# Tuning a minibinder against a type I restriction endonuclease R subunit

Exposed hydrocarbon and charged side chains share this site on a bacterial type I restriction endonuclease R subunit (EcoRI R/type III family; possibly a single domain). A binder has to cover a partly nonpolar helix while finding partners for the acidic and polar loops nearby. The structures and binding outcomes described here came from computation, and none was measured.

Target: MSYSEFTINDLRDKFNIVIKEVETVVSPFETIQPSELLKETLKENIPLALGIDTEKARSELIVIPVLVEIRKLNNRQISLFSGTDLTVDKEKGLNGVCDFILSHSPEQMFLNAPIFTLVEAKNDNIKSGIPQCIAEMIASQLFNQKRNNSIPCIYGAVTTGSIWKFLKLQDNQVSVEMLEHFIENIESILGILMQIVRTTAPQI

Starting binder, 83 residues: METPEERRRRLYRYLKVFFIELYKQFKGKEGLPSFEDISDEDVEELMKDPEGFLEKYFPDPEERKKFLKKFQERLEAFLRLLQ

Modelled complex:
């Protein structure tokens, strides 16, 4: 079993999680205007990604540029990983390749705690990516615990590039956002991601 | 330098892509039109009479109304992002 094979019921039964639907996961937040570089990148890449319509194209052309902007906005003091194995407990199925991982460790060559956000890319149905994203968030929580670097909340996102939906894991409770965020409102997506960085940041 | 006709073709390309993406969000891949299925004349009709145009894609009036609402709400911001 791996991250992609979990159902919601598997997650409830195996990890004793409680899933709640909430209107928003991050509130309040301040909108952030994209850099000129990100604006021009999205202008070129969005029609291309949507036309190709694969998870890989949407990831490479839309999702990564957004996450790179977030790392830049944080003076590159957070690390960003793409297509990286996160194996924490193989017997429980907490193993596999994660699309995107954000960590408060500035160490960029190797993944280190604390992981604070998982981003899962899909080309079609956001809902279908939610169980996998939750499994990856649970694994991240355990990864941090094993390294004595726990943080109160792990966040997640499932995205097609054009639509973003956010999740929050705290203790054993997963909050799934009812609201969808659209790429044409990139200033909101950047604002939400930056608020996540601030909320999860080590205090000292 | 982009000519006025080149700019119109680019805009129509964006409208086709946006329609197909929003269609996919509503109906998934079943019946998903290709870029080639949507002519420039189809784009003109969508702009002039969206309800009439949408009848062939969304025969159910309630589903068609929901789609049109989303299309109108998001279109301006989408085009602004790409302009």
């Amino acid at each position: 079993m791996s991250y992609s094979e979990f159902t919601i019921n598997d997650l409830r039964d195996k990890f004793n999680i409680v899933i709640k639907e909430v209107e928003t996961v991050v509130s309040p937040f301040e909108t952030i205007q994209p850099s000129e570089l990100l604006k021009e990148t999205l202008k070129e890449n969005i029609p291309l990604a949507l036309g190709i319509d694969t998870e890989k194209a949407r990831s490479e052309l839309i999702v990564i540029p957004v996450l790179v902007e977030i790392r830049k906005l944080n003076n590159r003091q957070i690390s960003l990983f793409s297509g990286t194995d996160l194996t924490v407990d193989k017997e429980k199925g907490l193993n596999g390749v994660c699309d995107f991982i954000l960590s408060h460790s500035p160490e960029q060559m190797f993944l280190n705690a604390p992981i604070f956000t998982l981003v899962e890319a899909k080309n079609d149905n956001i809902k279908s990516g939610i169980p996998q994203c939750i499994a990856e968030m649970i694994a991240s929580q355990l990864f941090n615990q094993k390294r004595n670097n726990s943080i109160p909340c792990i966040y997640g996102a499932v995205t097609t590039g054009s639509i973003w939906k956010f999740l929050k894991l705290q203790d054993n409770q997963v909050s799934v956002e009812m609201l969808e965020h659209f790429i044409e409102n990139i200033e909101s997506i950047l604002g939400i991601l930056m608020q996540i960085v601030r909320t999860t940041a080590p205090q000292i | 330098m982009e000519t006025p006709e080149e700019r119109r073709r680019r805009l129509y390309r964006y409208l086709k892509v946006f329609f197909i993406e929003l269609y996919k969000q509503f109906k998934g891949k079943e019946g998903l039109p290709s870029f080639e299925d949507i002519s420039d004349e189809d784009v003109e009709e969508l702009m002039k009479d969206p309800e009439g145009f949408l009848e062939k894609y969304f025969p159910d009036p309630e589903e068609r109304k929901k789609f049109l609402k989303k299309f109108q709400e998001r279109l301006e911001a989408f085009l602004r992002l790409l302009q």

The binder approached the site with helices 1 and 4. Each round mutated the best binder so far, called the parent.

Round 1. V17L raised predicted affinity. On helix 1, Val17 had rested against the target's Leu50, whereas Leu17 packed on its Pro47. The longer hydrocarbon side chain probably fitted this nonpolar stretch better, and it was carried forward.

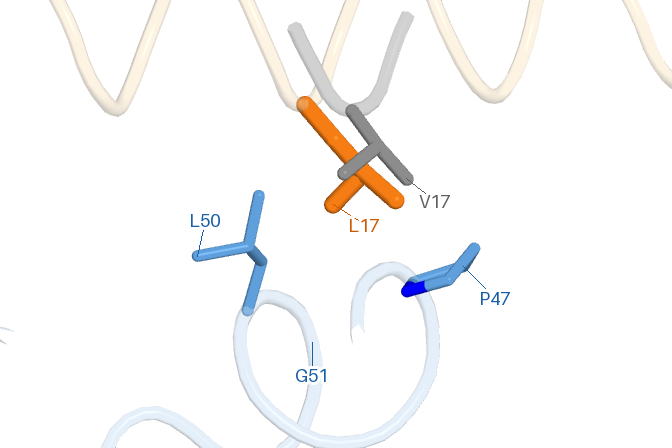
V17L near target Pro47, Leu50 and Gly51, with the old side chain gray, the new one orange and target residues blue. In every panel, a dashed line is a polar contact in that particular model; the description keeps to bonds found in a majority of the models.

Round 2. With L17Q+K70Y, computed binding went down. Gln17 stayed against the target's Pro47 and hydrogen-bonded to its backbone. On helix 4, Tyr70 packed on target Phe182, which Lys70 had only grazed. However, binder Leu81 lost target Ile183 and binder Leu82 lost Ile46, which may have outweighed those gains.

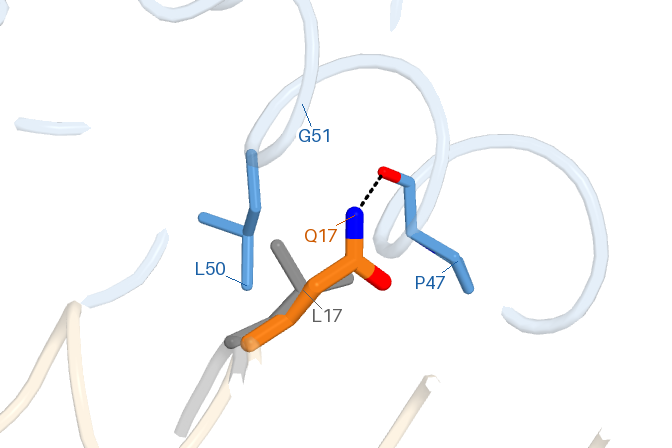
L17Q beside target Pro47, Leu50 and Gly51.

Round 3. L82E was expected to hurt badly. Near the end of helix 4, Leu82 had covered the target's Lys43, Ile46 and Pro47, but Glu82 merely brushed Lys43. Binder Phe78 also left target Ile46 and Leu50. A carboxylate seemed a poor cover for this hydrocarbon surface, even with a lysine nearby and new polar contacts elsewhere.

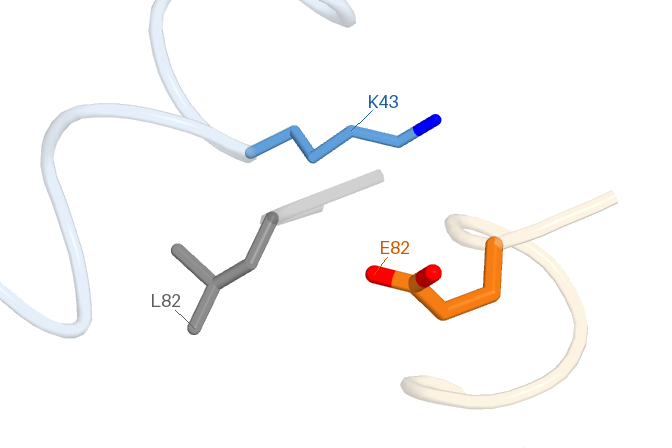
L82E and target Lys43, with the old binder laid onto the new pose.

Round 4. Under E21D+R74S, the modelled interface deteriorated sharply. Asp21, on helix 1, kept the glutamate's salt bridge to target Arg58, hydrogen bond to Ser162 and packing on Leu50, though it no longer packed on Ser162. Ser74, on helix 4, gave up the arginine's salt bridge to target Glu184 and nearly all contact with Phe182. That looked the likelier cause, but the pairing left it unproven.

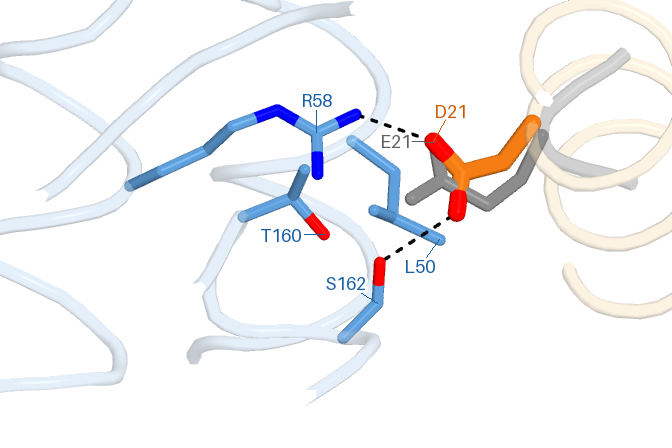
E21D among target Leu50, Arg58, Thr160 and Ser162.

Round 5. R74F left predicted affinity far lower. Arg74 had lain against the target's Phe182 while pairing with Glu184; with Phe74, the binder could not be placed reliably. A ring offers bulk without charge, so the result suggested that this acidic loop needed a positive partner.

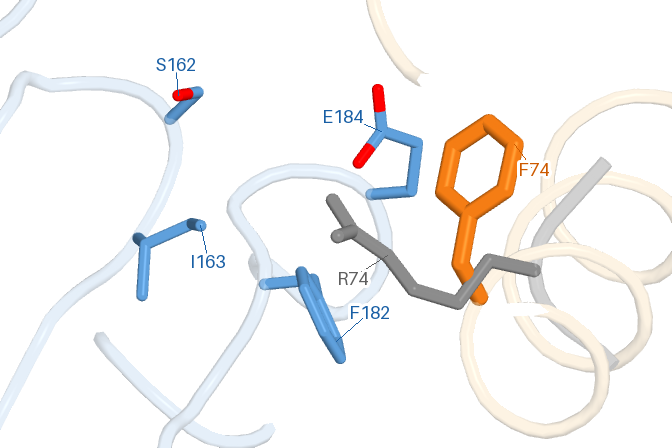
R74F near target Ser162, Ile163, Phe182 and Glu184.

Round 6. Computed binding fell steeply with K70Y+L82G. Tyr70 again reached the target's Phe182, but Gly82, lacking a side chain, surrendered the leucine's hold on Ile46 and Pro47 and scarcely met Lys43. Binder Phe78 and Leu81 also left Ile46. Glycine may have loosened the helix end too, although its effect was not isolated.

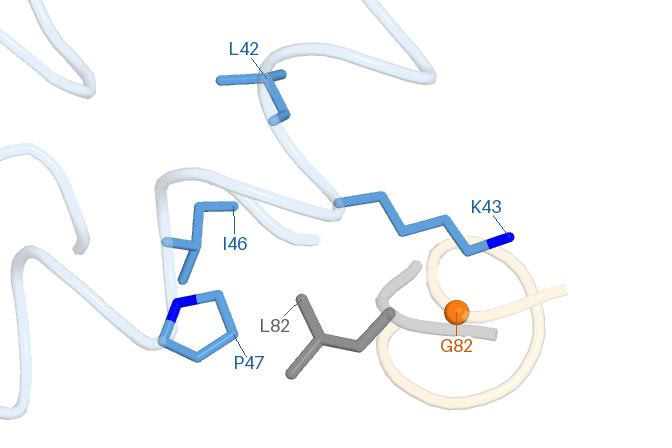
L82G opposite target Leu42, Lys43, Ile46 and Pro47.

Round 7. The modelled interface deteriorated greatly after L82Q. Like glutamate, Gln82 kept only a glancing contact with the target's Lys43, and binder Phe78 again lost Ile46 and Leu50. Since glutamine is neutral, the shared problem was probably the loss of nonpolar packing rather than charge itself.

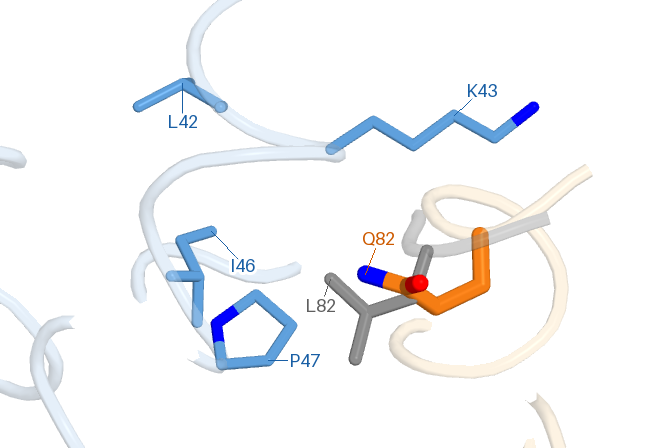
L82Q opposite target Leu42, Lys43, Ile46 and Pro47.

Round 8. L17R was expected to hurt severely. Where Leu17 had packed on the target's Pro47, arginine yielded no trustworthy arrangement of the complex. A long, charged side chain is presumably costly to bury against proline and leucine.

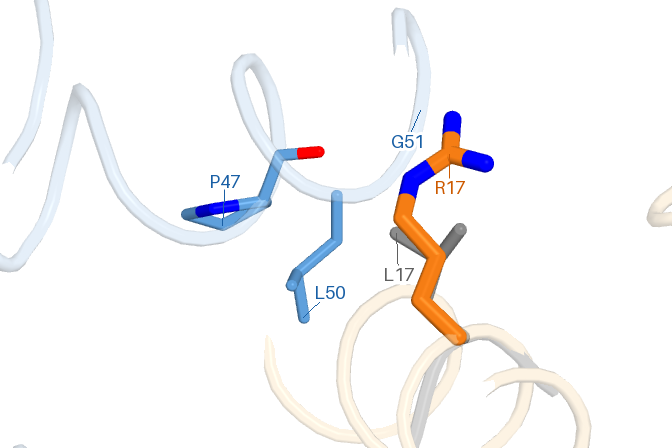
L17R near target Pro47, Leu50 and Gly51.

Round 9. L81Y drove computed binding far down. Leu81, on helix 4, had nestled against the target's Ile46, Ile183 and Glu184. Tyr81 kept Glu184, packed on Leu42 and hydrogen-bonded to the backbone of Leu42 and Lys43, but abandoned the isoleucines. Binder Phe78 lost Ile46 as well, so the new hydrogen bonds apparently did not repay the disturbed packing.

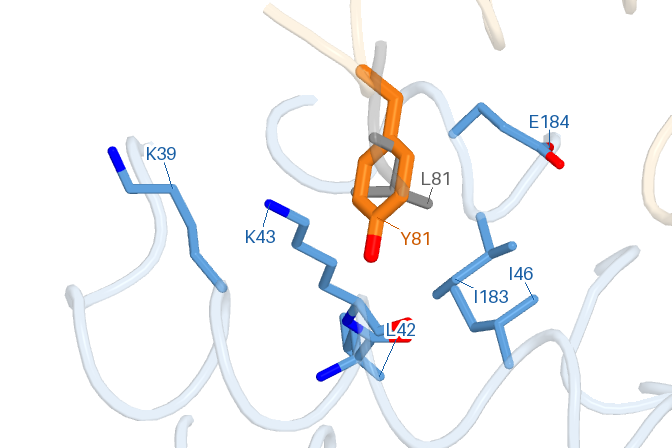
L81Y among target Lys39, Leu42, Lys43, Ile46, Ile183 and Glu184.

Round 10. A77W left predicted affinity about the same. On helix 4, Ala77 had touched the target's Glu184, and the large indole added Ile46 and Ile183. Meanwhile binder Leu81 lost Ile46, Phe78 lost Leu50 and Arg74 lost Phe182. Tryptophan seemed to redistribute packing with no net benefit, and the parent was retained.

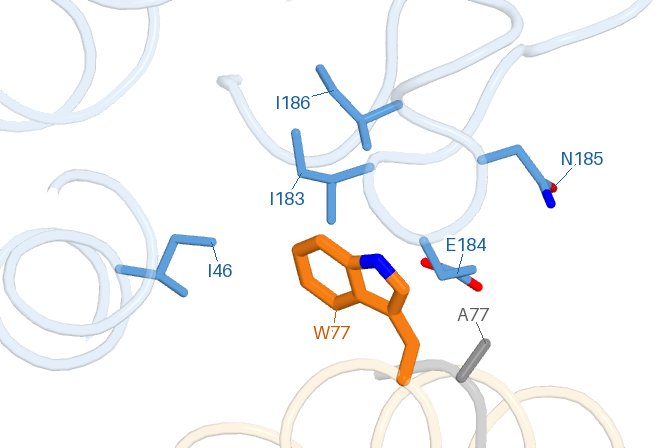
A77W beside target Ile46, Ile183, Glu184, Asn185 and Ile186.

Round 11. Predicted affinity was lower for R13F+L81V. On helix 1, Phe13 spread over the target's Lys43, Ile46 and Pro47, where Arg13 had only skimmed Pro47. The shorter Val81 traded the leucine's contacts for target Asn185. The whole binder shifted, taking its Tyr14 and Leu17 off Pro47, so neither mutation could be blamed alone.

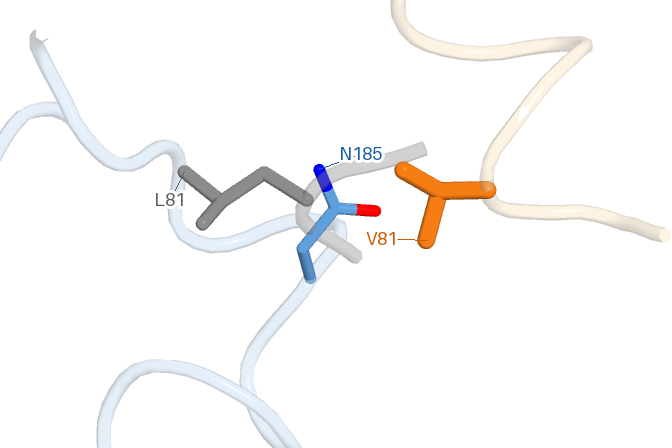
L81V and target Asn185, with the old binder laid onto the new pose.

Round 12. L17F+Q25I sent computed binding sharply down. In the parent, Leu17 had packed on target Pro47 and Gln25, farther along helix 1, on Ile163. The mutant had no dependable pose, leaving no contacts to show whether the bulky ring or the lost amide mattered more.

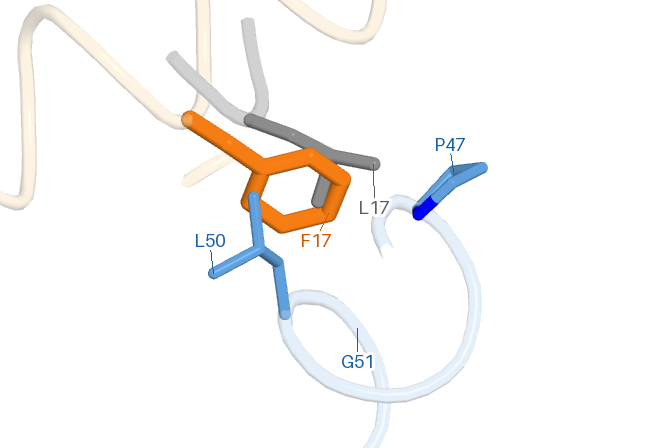
L17F near target Pro47, Leu50 and Gly51.

Round 13. With F78I, the modelled interface deteriorated substantially. From helix 4, Phe78 had spanned the target's Ile46, Leu50 and Glu184; Ile78 reached only Glu184. Binder Leu81 also lost Ile46 and Ile183. Being nonpolar was apparently insufficient without the ring's reach and shape.

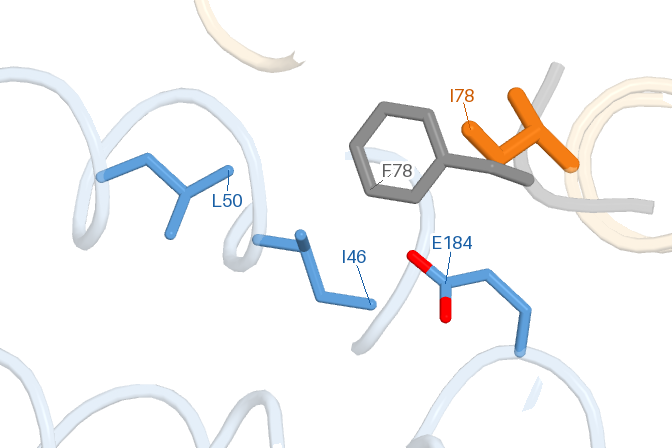
F78I facing target Ile46, Leu50 and Glu184.

Round 14. R13I+L17Q was expected to hurt considerably. Ile13 lost even the arginine's faint contact with the target's Pro47. Gln17 again bonded to the Pro47 backbone and packed on Pro47 and Leu50, yet binder Phe78 and Leu81 came off Ile46. Both glutamine variants thus lost helix 4 packing, though each carried a second mutation.

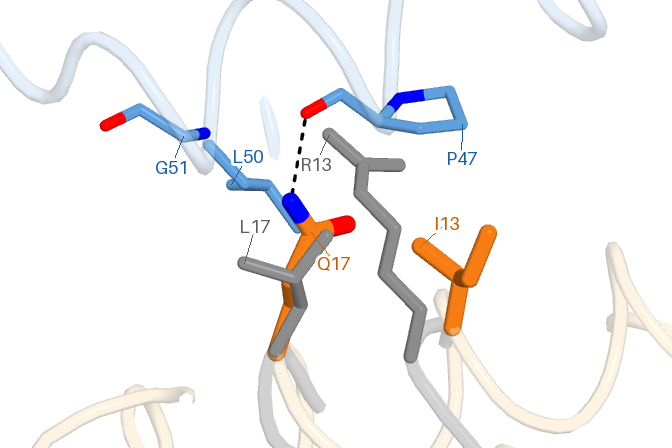
L17Q and R13I, with target Pro47, Leu50 and Gly51.

Round 15. The modelled interface improved with F18M+E21D. On helix 1, Phe18 had made no lasting target contact, and Met18 just reached Leu50. Asp21 preserved the salt bridge to target Arg58 and the hydrogen bond to Ser162. Binder Tyr14 left Pro47 and hydrogen-bonded to Glu184, Gln25 bonded to the target's Asp124 backbone, and Phe78 left Ile46 and Leu50. This resettling may explain the gain, but neither mutation earned separate credit. Both entered the new parent.

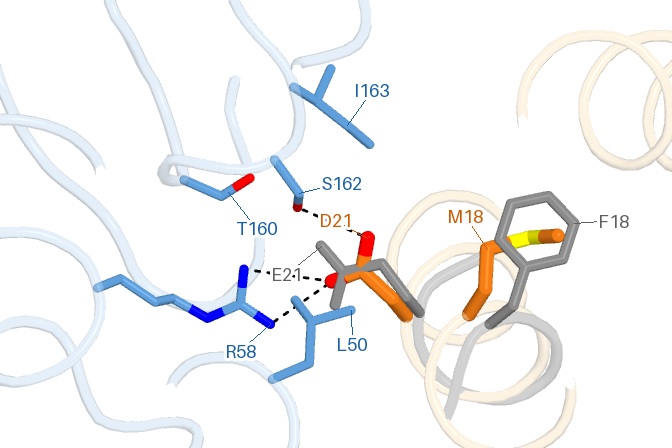
E21D and F18M, with target Leu50, Arg58, Thr160, Ser162 and Ile163.

Round 16. Computed binding went up with L81F. In this parent, Leu81 lay against the target's Lys39, whereas Phe81 packed on Gln33 and Glu187. Binder Tyr14 gained target Ile46 and regained Pro47, and the backbone of binder Gln83 hydrogen-bonded to Lys43. The ring probably suited the resettled helix. Because tyrosine was tried in a different parent, its hydroxyl could not be singled out as the difference. Phe81 was kept.

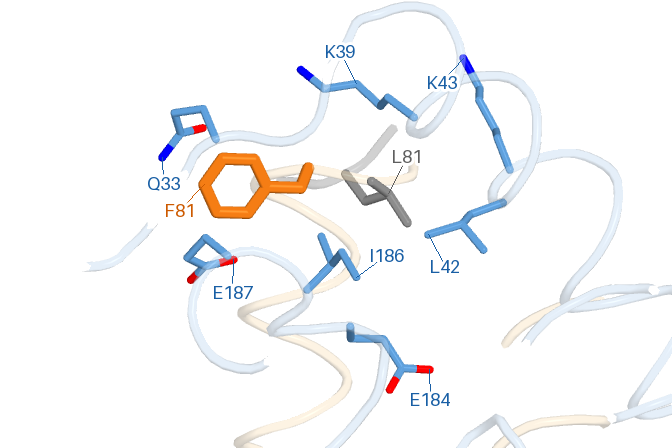
L81F among target Gln33, Lys39, Leu42, Lys43, Glu184, Ile186 and Glu187.

The best design carried V17L+F18M+E21D+L81F. Its predicted affinity was far higher than that of the starting binder, and its interface was modelled with confidence.

Final binder: METPEERRRRLYRYLKLMFIDLYKQFKGKEGLPSFEDISDEDVEELMKDPEGFLEKYFPDPEERKKFLKKFQERLEAFLRFLQ

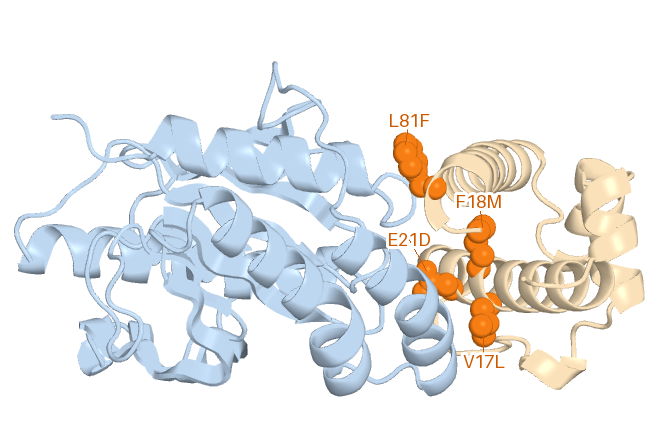
The final complex, with the target pale blue, the binder pale orange and side chains that differ from the start as orange spheres.

The predictions favored nonpolar cover for the target's Ile46, Pro47 and Leu50, finally supplied by binder Tyr14 and Leu17. Beside that patch, they favored an acid at binder position 21 for target Arg58 and Ser162, and arginine at 74 for Phe182 and Glu184. Binder Lys24, Lys70 and Arg80 completed the charge pattern by pairing with target Asp53, Glu180 and Glu187, though their individual worth was not established.

Helix 4 fared best with Phe78, Leu82 and, alongside Met18 and Asp21, Phe81. Both Phe78 and Leu82 ended up against target Glu184, so their partners depended on the pose. The predictions argued against polar or charged side chains at binder positions 17 and 82, an uncharged residue at 74, a smaller one at 78, and extra hydrogen bonds or bulk that only displaced neighboring packing.